# A Nanobody Against CutA: A Case Study in Recognition

A tryptophan on a β-strand was the most distinctive feature of this site. It belonged to the target, the divalent-cation tolerance protein CutA from the Bacteroidota/Chlorobiota group, and it lay among acidic side chains, a tyrosine-bearing loop and one face of a helix. The binder was a nanobody. Everything described here, structures and outcomes alike, was computed; no assay was run.

Target sequence: MIASSVAIVITSFPDSEVASEVVNTLVAENLAACGTISGPSRSIYRWKGEVVQENEHTIILKTHQQCVTKLVNRLTTLHPYEVPEVLVFPAQSAAEGYESWVTSQCSRQFPTDPGSD

Starting binder sequence: QVQLVQSGGGLVQAGGSLRLSCAASVRVDKIYAMGWYRQAPGKQRELVADIRYLGRINYADSGKGRFTISRDNAKNTVYLQMNRLKPEDTAVYYCHALRYLPGREEAWGQGTQVTVSS

This is the structural model for those sequences.
């Protein structure tokens, strides 16, 4: 068992209240087991030929690998940015109890096609 | 760059109504916040009302209960219905839009005079 079934999704929002609404929706729909909203954070990037600085909020979502596609699609639809940062990382490992908990929170959204073969 | 074109405004008696319109050059359902500010002579520009992403609406206390903001996605237009107008509502009203691409962009309309006579 090299990698966990837990996946981490990182995104950025301009406003903590909108972020809270979106994270609440994703958790309520069982697309994420939890989401952490951090910030405000300073983002530094190039925009229209200039290096700019903006305050943003970093969101870290934890979900099951089998839910990643549905989660990313739903998050992109709900996201206030036209071109949002949405990055997916596999967890290298997870504590056994935490991995089981994430699975239980997301299992309703697992694909129903058994794919037995 | 977003361009905002305002219409409406003018002179009205106290107790009357006006509707302000603001048309955007981009889809208004892709704008993070769009709404209205006003500036009376000798005062700072202040928020009147806006519609935030996911449809959240905010009203400043000065117009709460009398003003209604709405959005028509098909026409890319935001409206401010102002009822029971008071002389204190006399100001230049500015449409404002805030969007995120990844970069932050703001745009202002040209301004519309609203004058409420007693």

The tryptophan is Trp47 of the target. Around it the target offered Glu54 and Glu56 on strands, Glu17, Val18 and Glu21 on a helix, and a loop running from Pro80 to Val83. In the starting model, the binder's CDR3 lay over Trp47 and that loop, while CDR1 and CDR2 reached Pro14, Asp15 and the helix. Each candidate below was compared with the running best, which at first was the starting design.

## p.Arg56Tyr

Position 56 lies in the binder's CDR2. Arg56 formed salt bridges with Glu17 and Glu21 on the target's helix. The change put a neutral aromatic side chain in place of the positive charge.

If p.Arg56Tyr is made, the binder is predicted to bind the target worse. The model gave no trustworthy placement for Tyr56, so the contacts could not explain the result. Arg56 stayed.

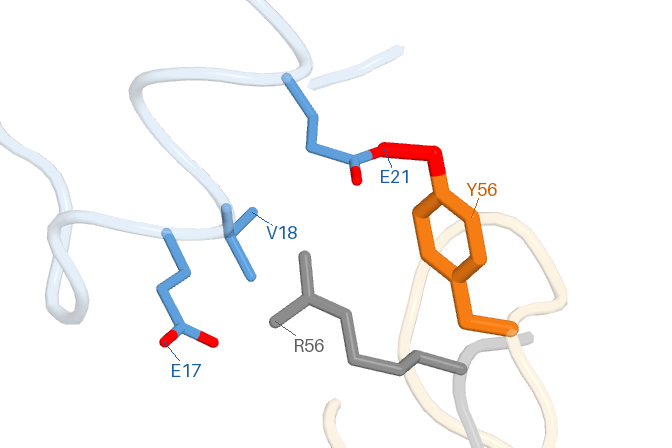
Close-up of p.Arg56Tyr, with the old side chain in gray, the new one in orange, and target residues Glu17, Val18 and Glu21 in blue. These views use one predicted model apiece and draw its polar contacts as dashes; only those that persist from model to model count as bonds in the text.

## p.Tyr53Phe

Tyr53, also in CDR2, packed against the target's Leu78, His79 and Pro80. Its side chain also hydrogen-bonded to the backbone of Thr77, Leu78 and His79. The change removed only the hydroxyl.

Honestly, the p.Tyr53Phe mutant looked like a wash in the predictions. Phe53 kept all the packing and lost the hydrogen bonds, which suggests that those bonds added little here. The running best was unchanged.

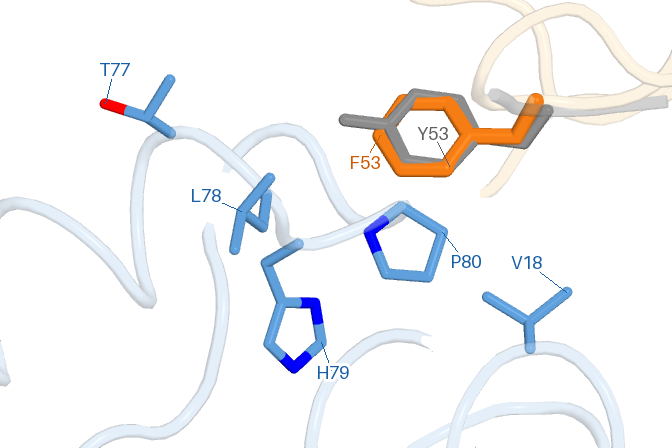
Close-up of p.Tyr53Phe beside target residues Val18, Thr77, Leu78, His79 and Pro80.

## p.Tyr100Arg

Tyr100, in CDR3, packed on the target's Pro14 and Tyr81, and its backbone paired with that of Glu82. The change exchanged an aromatic ring for a long, positively charged side chain.

The p.Tyr100Arg variant was predicted to associate with the target more readily than the running best, and it became the new one. Arg100 gave up Pro14 but formed a salt bridge with Glu54 and a hydrogen bond to Tyr81, keeping its packing on Tyr81 and its backbone pairing. Nearby, the binder's Arg104 also gained a salt bridge with Glu54, and Pro102 shifted from Trp47 to Tyr81. Opposite charge at Glu54 probably accounted for the gain.

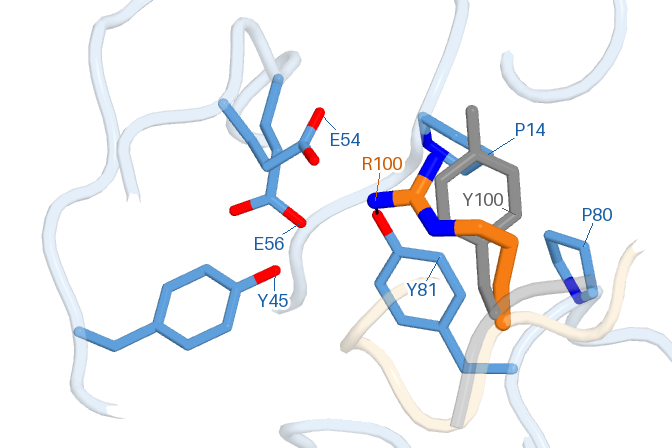
Close-up of p.Tyr100Arg with target residues Pro14, Tyr45, Glu54, Glu56, Pro80 and Tyr81.

## p.Tyr53Phe with p.Arg100Phe

This candidate paired the earlier change at position 53 with a new one at 100. Tyr53 still packed on Leu78, His79 and Pro80 and bonded to the target's backbone, while Arg100 held Glu54 and Tyr81.

Predicted engagement of the target by the p.Tyr53Phe, p.Arg100Phe variant waned, and neither change was kept. Phe53 retained its packing. Phe100 packed on Pro14 and Tyr81 and kept the backbone pairing with Glu82, but the salt bridges to Glu54 from positions 100 and 104 both disappeared. The lost charge pairing is the likelier cause, since p.Tyr53Phe alone had been neutral in the starting design, though the pair was not separated here.

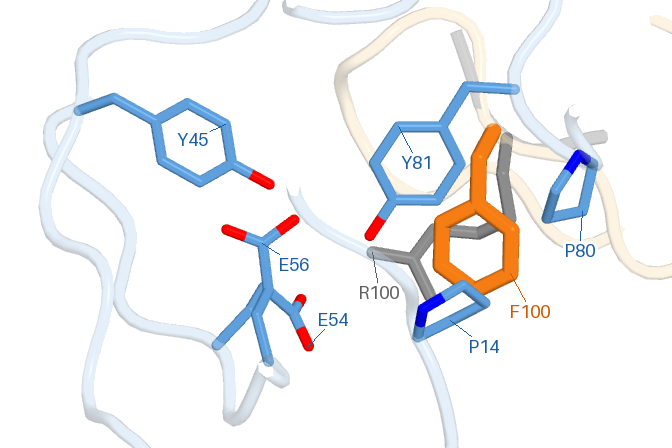
Close-up of p.Arg100Phe with target residues Pro14, Tyr45, Glu54, Glu56, Pro80 and Tyr81.

## p.Arg100Tyr with p.Pro102Thr

Here position 100 returned to its starting residue, and the neighboring Pro102, which packed on the target's Tyr81, became a small polar threonine. Arg100 was still bridging Glu54.

Binding was evaluated computationally for p.Arg100Tyr with p.Pro102Thr, which was predicted to hurt binding badly. Neither new side chain had a reliable placement. Restoring Tyr100 would be expected to cost something by itself, but the contacts did not explain so large a drop. The running best kept Arg100 and Pro102.

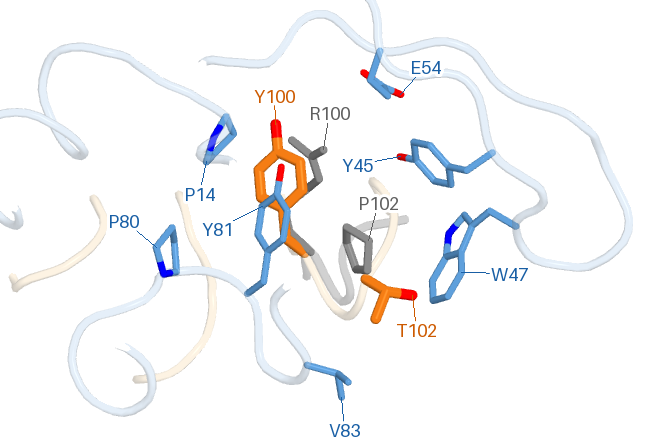
Close-up of p.Arg100Tyr and p.Pro102Thr with target residues Pro14, Tyr45, Trp47, Glu54, Pro80, Tyr81 and Val83.

## p.Arg56Phe

Position 56 was revisited in the new background. Arg56 packed on the target's Glu17, bridged Glu17 and Glu21, and now had a backbone hydrogen bond to Glu17. The change replaced it with a purely hydrophobic ring.

Introduced into the running best, p.Arg56Phe produced a predicted gain in binding to the target, and it was carried forward. Phe56 packed on Glu17, Val18 and Glu21. Elsewhere in CDR2, Arg52 formed salt bridges with Asp15 and Glu17, and Leu54 packed on Glu21. Arg52 may have supplied the charge that position 56 gave up. Why phenylalanine fared well where tyrosine had not, in the earlier background, remained unexplained.

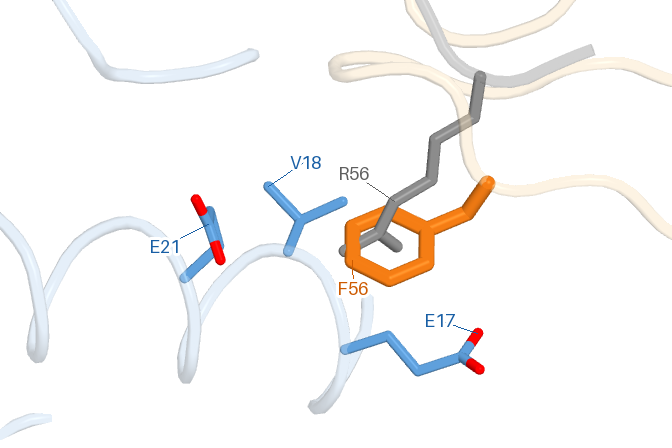
Close-up of p.Arg56Phe with target residues Glu17, Val18 and Glu21.

## p.Arg52Tyr with p.Tyr53Ser

Both changes fell in CDR2. Arg52 bridged the target's Asp15 and Glu17. Tyr53 packed on Val18, Leu78, His79 and Pro80, and its side chain bonded to the backbone of Leu78 and His79.

If p.Arg52Tyr and p.Tyr53Ser are made together, the binder is predicted to bind the target worse. Tyr52 found no lasting contact, and Ser53 had only a slight one with Pro80. The binder's Tyr32 lost its hydrogen bond to Asp15, and contacts from Leu54 and Phe56 to the helix thinned, while Glu105 gained packing on Lys48. Lost charge and lost bulk may both have contributed; the pair cannot divide the blame. Arg52 and Tyr53 remained.

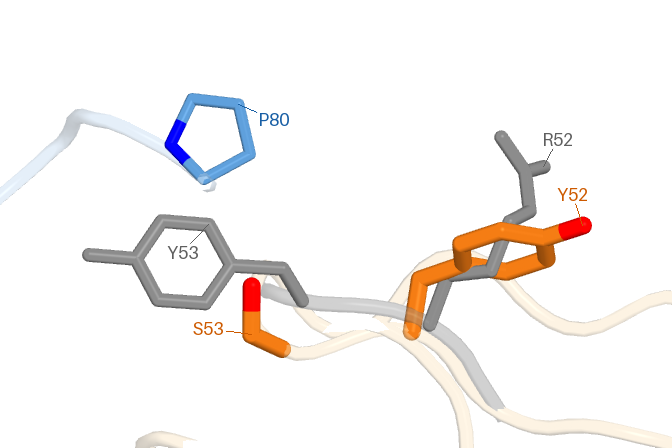
Close-up of p.Tyr53Ser and p.Arg52Tyr near target residue Pro80, with the old binder laid onto the new pose.

## p.Tyr32Phe

Tyr32, in CDR1, packed on the target's Pro14 and hydrogen-bonded to Asp15. As at position 53 earlier, the change removed a single hydroxyl.

Honestly, the p.Tyr32Phe mutant looked like a step backward in the predictions, and Tyr32 was retained. Phe32 packed on Pro14 and Pro80 but could not replace the bond to Asp15. Arg52 also lost its salt bridges with Asp15 and Glu17, and Phe56 its packing on Glu17. The missing polar contact with Asp15 was probably part of the cost.

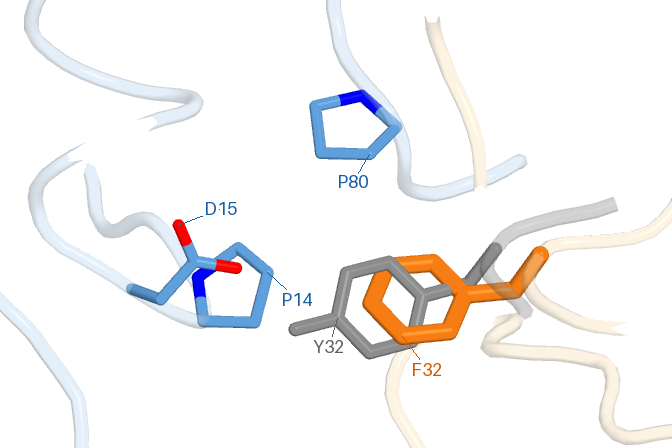
Close-up of p.Tyr32Phe with target residues Pro14, Asp15 and Pro80.

## p.Arg99Trp with p.Pro102Thr

Arg99, in CDR3, formed a salt bridge with the target's Glu82, and Pro102 packed on Tyr81. The candidate replaced the first with a large neutral ring and the second with threonine.

The p.Arg99Trp, p.Pro102Thr variant was predicted to associate with the target less readily than the running best, which stood. Trp99 settled into no consistent contact, while Thr102 packed on Trp47. The binder's Asp29 moved against Glu82, with a backbone hydrogen bond but also like charge. Losing the positive charge opposite Glu82 plausibly hurt, though threonine's share is unknown.

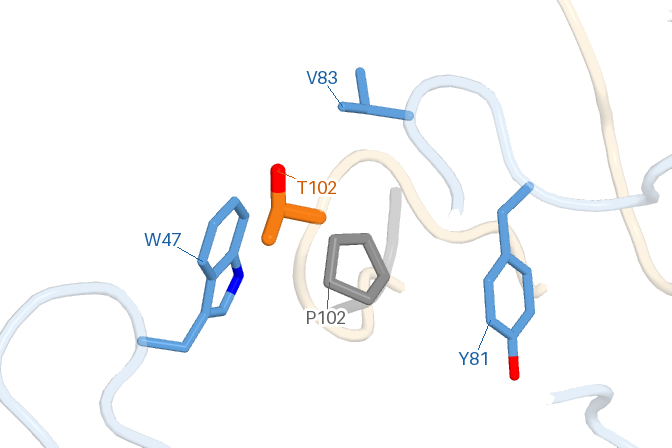
Close-up of p.Pro102Thr with target residues Trp47, Tyr81 and Val83.

## p.Tyr53Thr with p.Leu54Tyr

This candidate moved the tyrosine of CDR2 one place along. Tyr53 still had its broad packing and its bonds to the target's backbone, while Leu54 touched only Glu21.

Predicted engagement of the target by the p.Tyr53Thr, p.Leu54Tyr variant intensified, and both changes entered the running best. Thr53 kept only slight contact with Val18 and Pro80. Tyr54 packed on Val18, Glu21 and Val22, and its side chain hydrogen-bonded to the backbone of Leu78. The larger ring at 54 probably made up for what position 53 lost, but the two were tested only together.

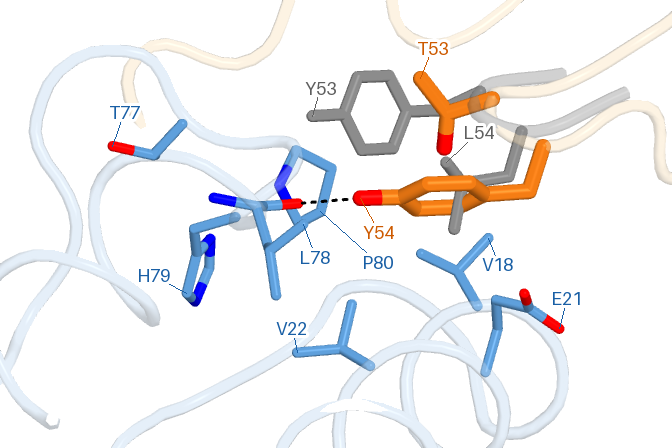
Close-up of p.Tyr53Thr and p.Leu54Tyr with target residues Val18, Glu21, Val22, Thr77, Leu78, His79 and Pro80.

## p.Leu101Phe

Leu101, in CDR3, packed on the target's Trp47 and Glu82, and its backbone paired with that of Val83. The change enlarged a hydrophobic side chain.

Binding was evaluated computationally for p.Leu101Phe, which was predicted to neither help nor hurt binding. Phe101 kept every one of those contacts, and neighboring Pro102 gained packing on Tyr45. Both side chains are hydrophobic, which may be what the position needed. Leu101 stayed.

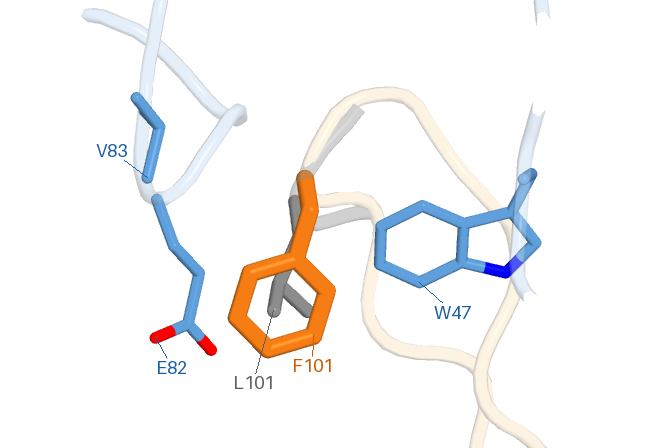
Close-up of p.Leu101Phe with target residues Trp47, Glu82 and Val83.

## p.Pro102Val with p.Arg104Gly

Pro102 packed on the target's Tyr81. Arg104 packed on Glu54 and formed a salt bridge with it, while its backbone hydrogen-bonded to Trp47. The candidate put valine at 102 and removed the side chain at 104 altogether.

Introduced into the running best, p.Pro102Val with p.Arg104Gly produced a large predicted loss in binding to the target. Neither residue could be placed with confidence. Loss of the charge facing Glu54 may have contributed, but the contacts could not separate the two changes, and neither was adopted.

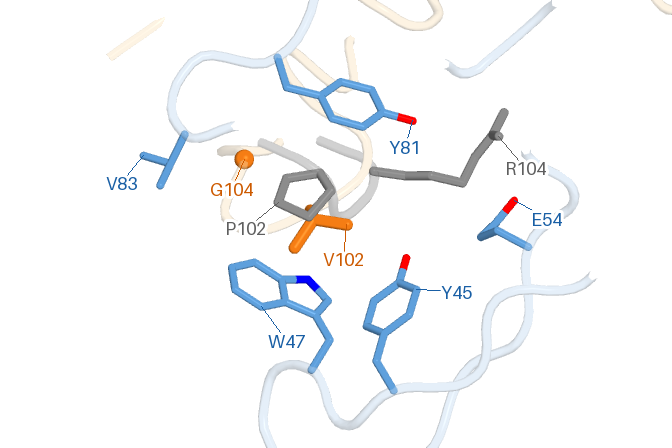
Close-up of p.Pro102Val and p.Arg104Gly with target residues Tyr45, Trp47, Glu54, Tyr81 and Val83.

## p.Leu101Ile with p.Pro102Arg

Leu101 again packed on Trp47 and Glu82, and Pro102 on Tyr81. The first change was a near-swap of hydrophobic shape; the second introduced a long, positively charged side chain.

If p.Leu101Ile and p.Pro102Arg are made together, the binder is predicted to bind the target better, and both were carried forward. Ile101 kept its packing and paired through its backbone with Glu82 as well as Val83. Arg102 packed on Tyr45 and bridged Glu54 and Glu56, while Arg104 lost its side-chain contacts with Glu54 and Glu105 its packing on Trp47. Arg102's charge opposite two glutamates probably helped, though isoleucine's share was not isolated.

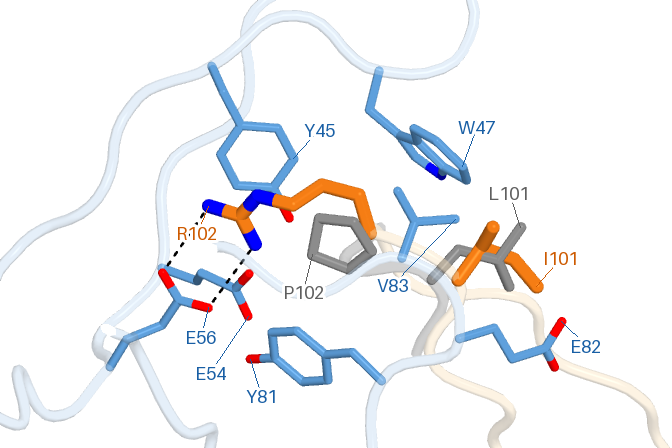
Close-up of p.Leu101Ile and p.Pro102Arg with target residues Tyr45, Trp47, Glu54, Glu56, Tyr81, Glu82 and Val83.

## p.Tyr54His with p.Arg100Phe

Tyr54 packed on the target's Val18, Glu21 and Val22 and bonded to the backbone of Leu78. Arg100 bridged Glu54 and contacted Tyr81. This candidate altered both loops at once.

Honestly, the p.Tyr54His, p.Arg100Phe mutant looked like a step backward in the predictions, and the running best held. His54 kept the bond to Leu78 and much of the packing. Phe100 packed on Pro14 and Tyr81 but had no charge for Glu54, and Arg102 lost its bridge there too, although Arg104 regained one. Weaker charge pairing was a likely factor; histidine's part stayed unresolved.

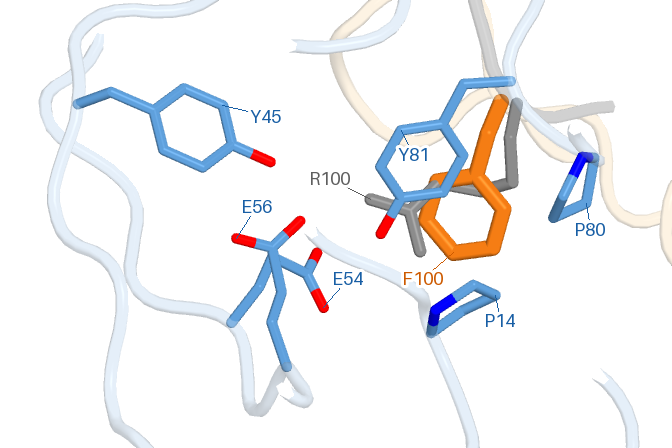
Close-up of p.Arg100Phe with target residues Pro14, Tyr45, Glu54, Glu56, Pro80 and Tyr81.

## p.Glu105Asp

Glu105, in CDR3, formed a salt bridge with the target's Lys48. The change shortened the side chain and kept its negative charge.

The p.Glu105Asp variant was predicted to associate with the target as readily as the running best. Asp105 preserved the salt bridge, so charge apparently mattered more than length. Glu105 was kept.

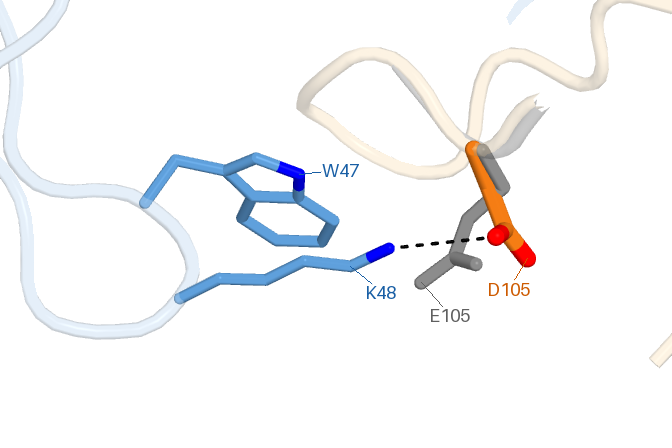
Close-up of p.Glu105Asp with target residues Trp47 and Lys48.

## p.Arg102Tyr with p.Gly103Met

Arg102 packed on the target's Tyr45 and bridged Glu54 and Glu56. Gly103 made only slight contact with Tyr45 and Trp47. The candidate brought in a neutral ring at 102 and a bulky side chain at 103.

Predicted engagement of the target by the p.Arg102Tyr, p.Gly103Met variant waned severely, and the running best was left intact. No dependable placement emerged for either residue. Loss of Arg102's charge may have mattered, but the added bulk at 103 could not be ruled out.

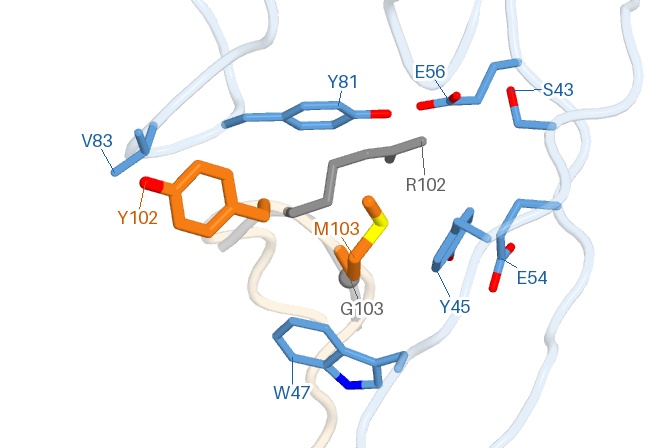
Close-up of p.Arg102Tyr and p.Gly103Met with target residues Ser43, Tyr45, Trp47, Glu54, Glu56, Tyr81 and Val83.

## The resulting design

The overall best was the candidate that added Ile101 and Arg102. Relative to the start it carried Thr53, Tyr54, Phe56, Arg100, Ile101 and Arg102, and it was predicted to bind far better.

Final binder sequence: QVQLVQSGGGLVQAGGSLRLSCAASVRVDKIYAMGWYRQAPGKQRELVADIRTYGFINYADSGKGRFTISRDNAKNTVYLQMNRLKPEDTAVYYCHALRRIRGREEAWGQGTQVTVSS

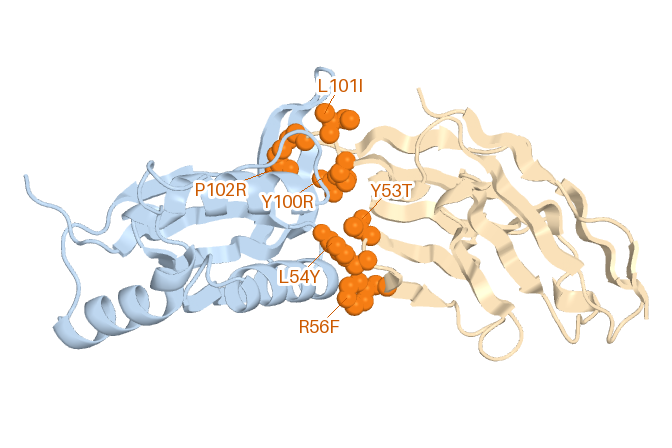
The whole final complex, with the target in pale blue, the binder in pale orange, and the side chains that differ from the start as orange spheres.

## What this target wants from a binder

The predictions favored positive charge in CDR3 facing the target's acidic strands and loop. Arg100 met Glu54, and both tyrosine and phenylalanine fared worse there, though phenylalanine was seen only in pairs. Arg102 met Glu54 and Glu56, and Arg99 met Glu82; support for these two came only from paired changes. Position 101 favored a hydrophobic side chain against Trp47, with leucine and phenylalanine predicted equal. Position 105 favored an acid for Lys48, and either length served.

Against the helix, the predictions favored Phe56 and, alongside Thr53, Tyr54. Tyr32 was worth keeping for its bond to Asp15, and Arg52 probably for its charge.

The predictions advised against giving up the arginines that face glutamates, or the hydroxyl of Tyr32. They also urged caution with threonine or valine at 102, glycine at 104 and methionine at 103, all of which appeared only in losing pairs. Not every lost contact was costly: position 53 gave up hydrogen bonds without a predicted penalty, and position 56 gave up its charge and still gained.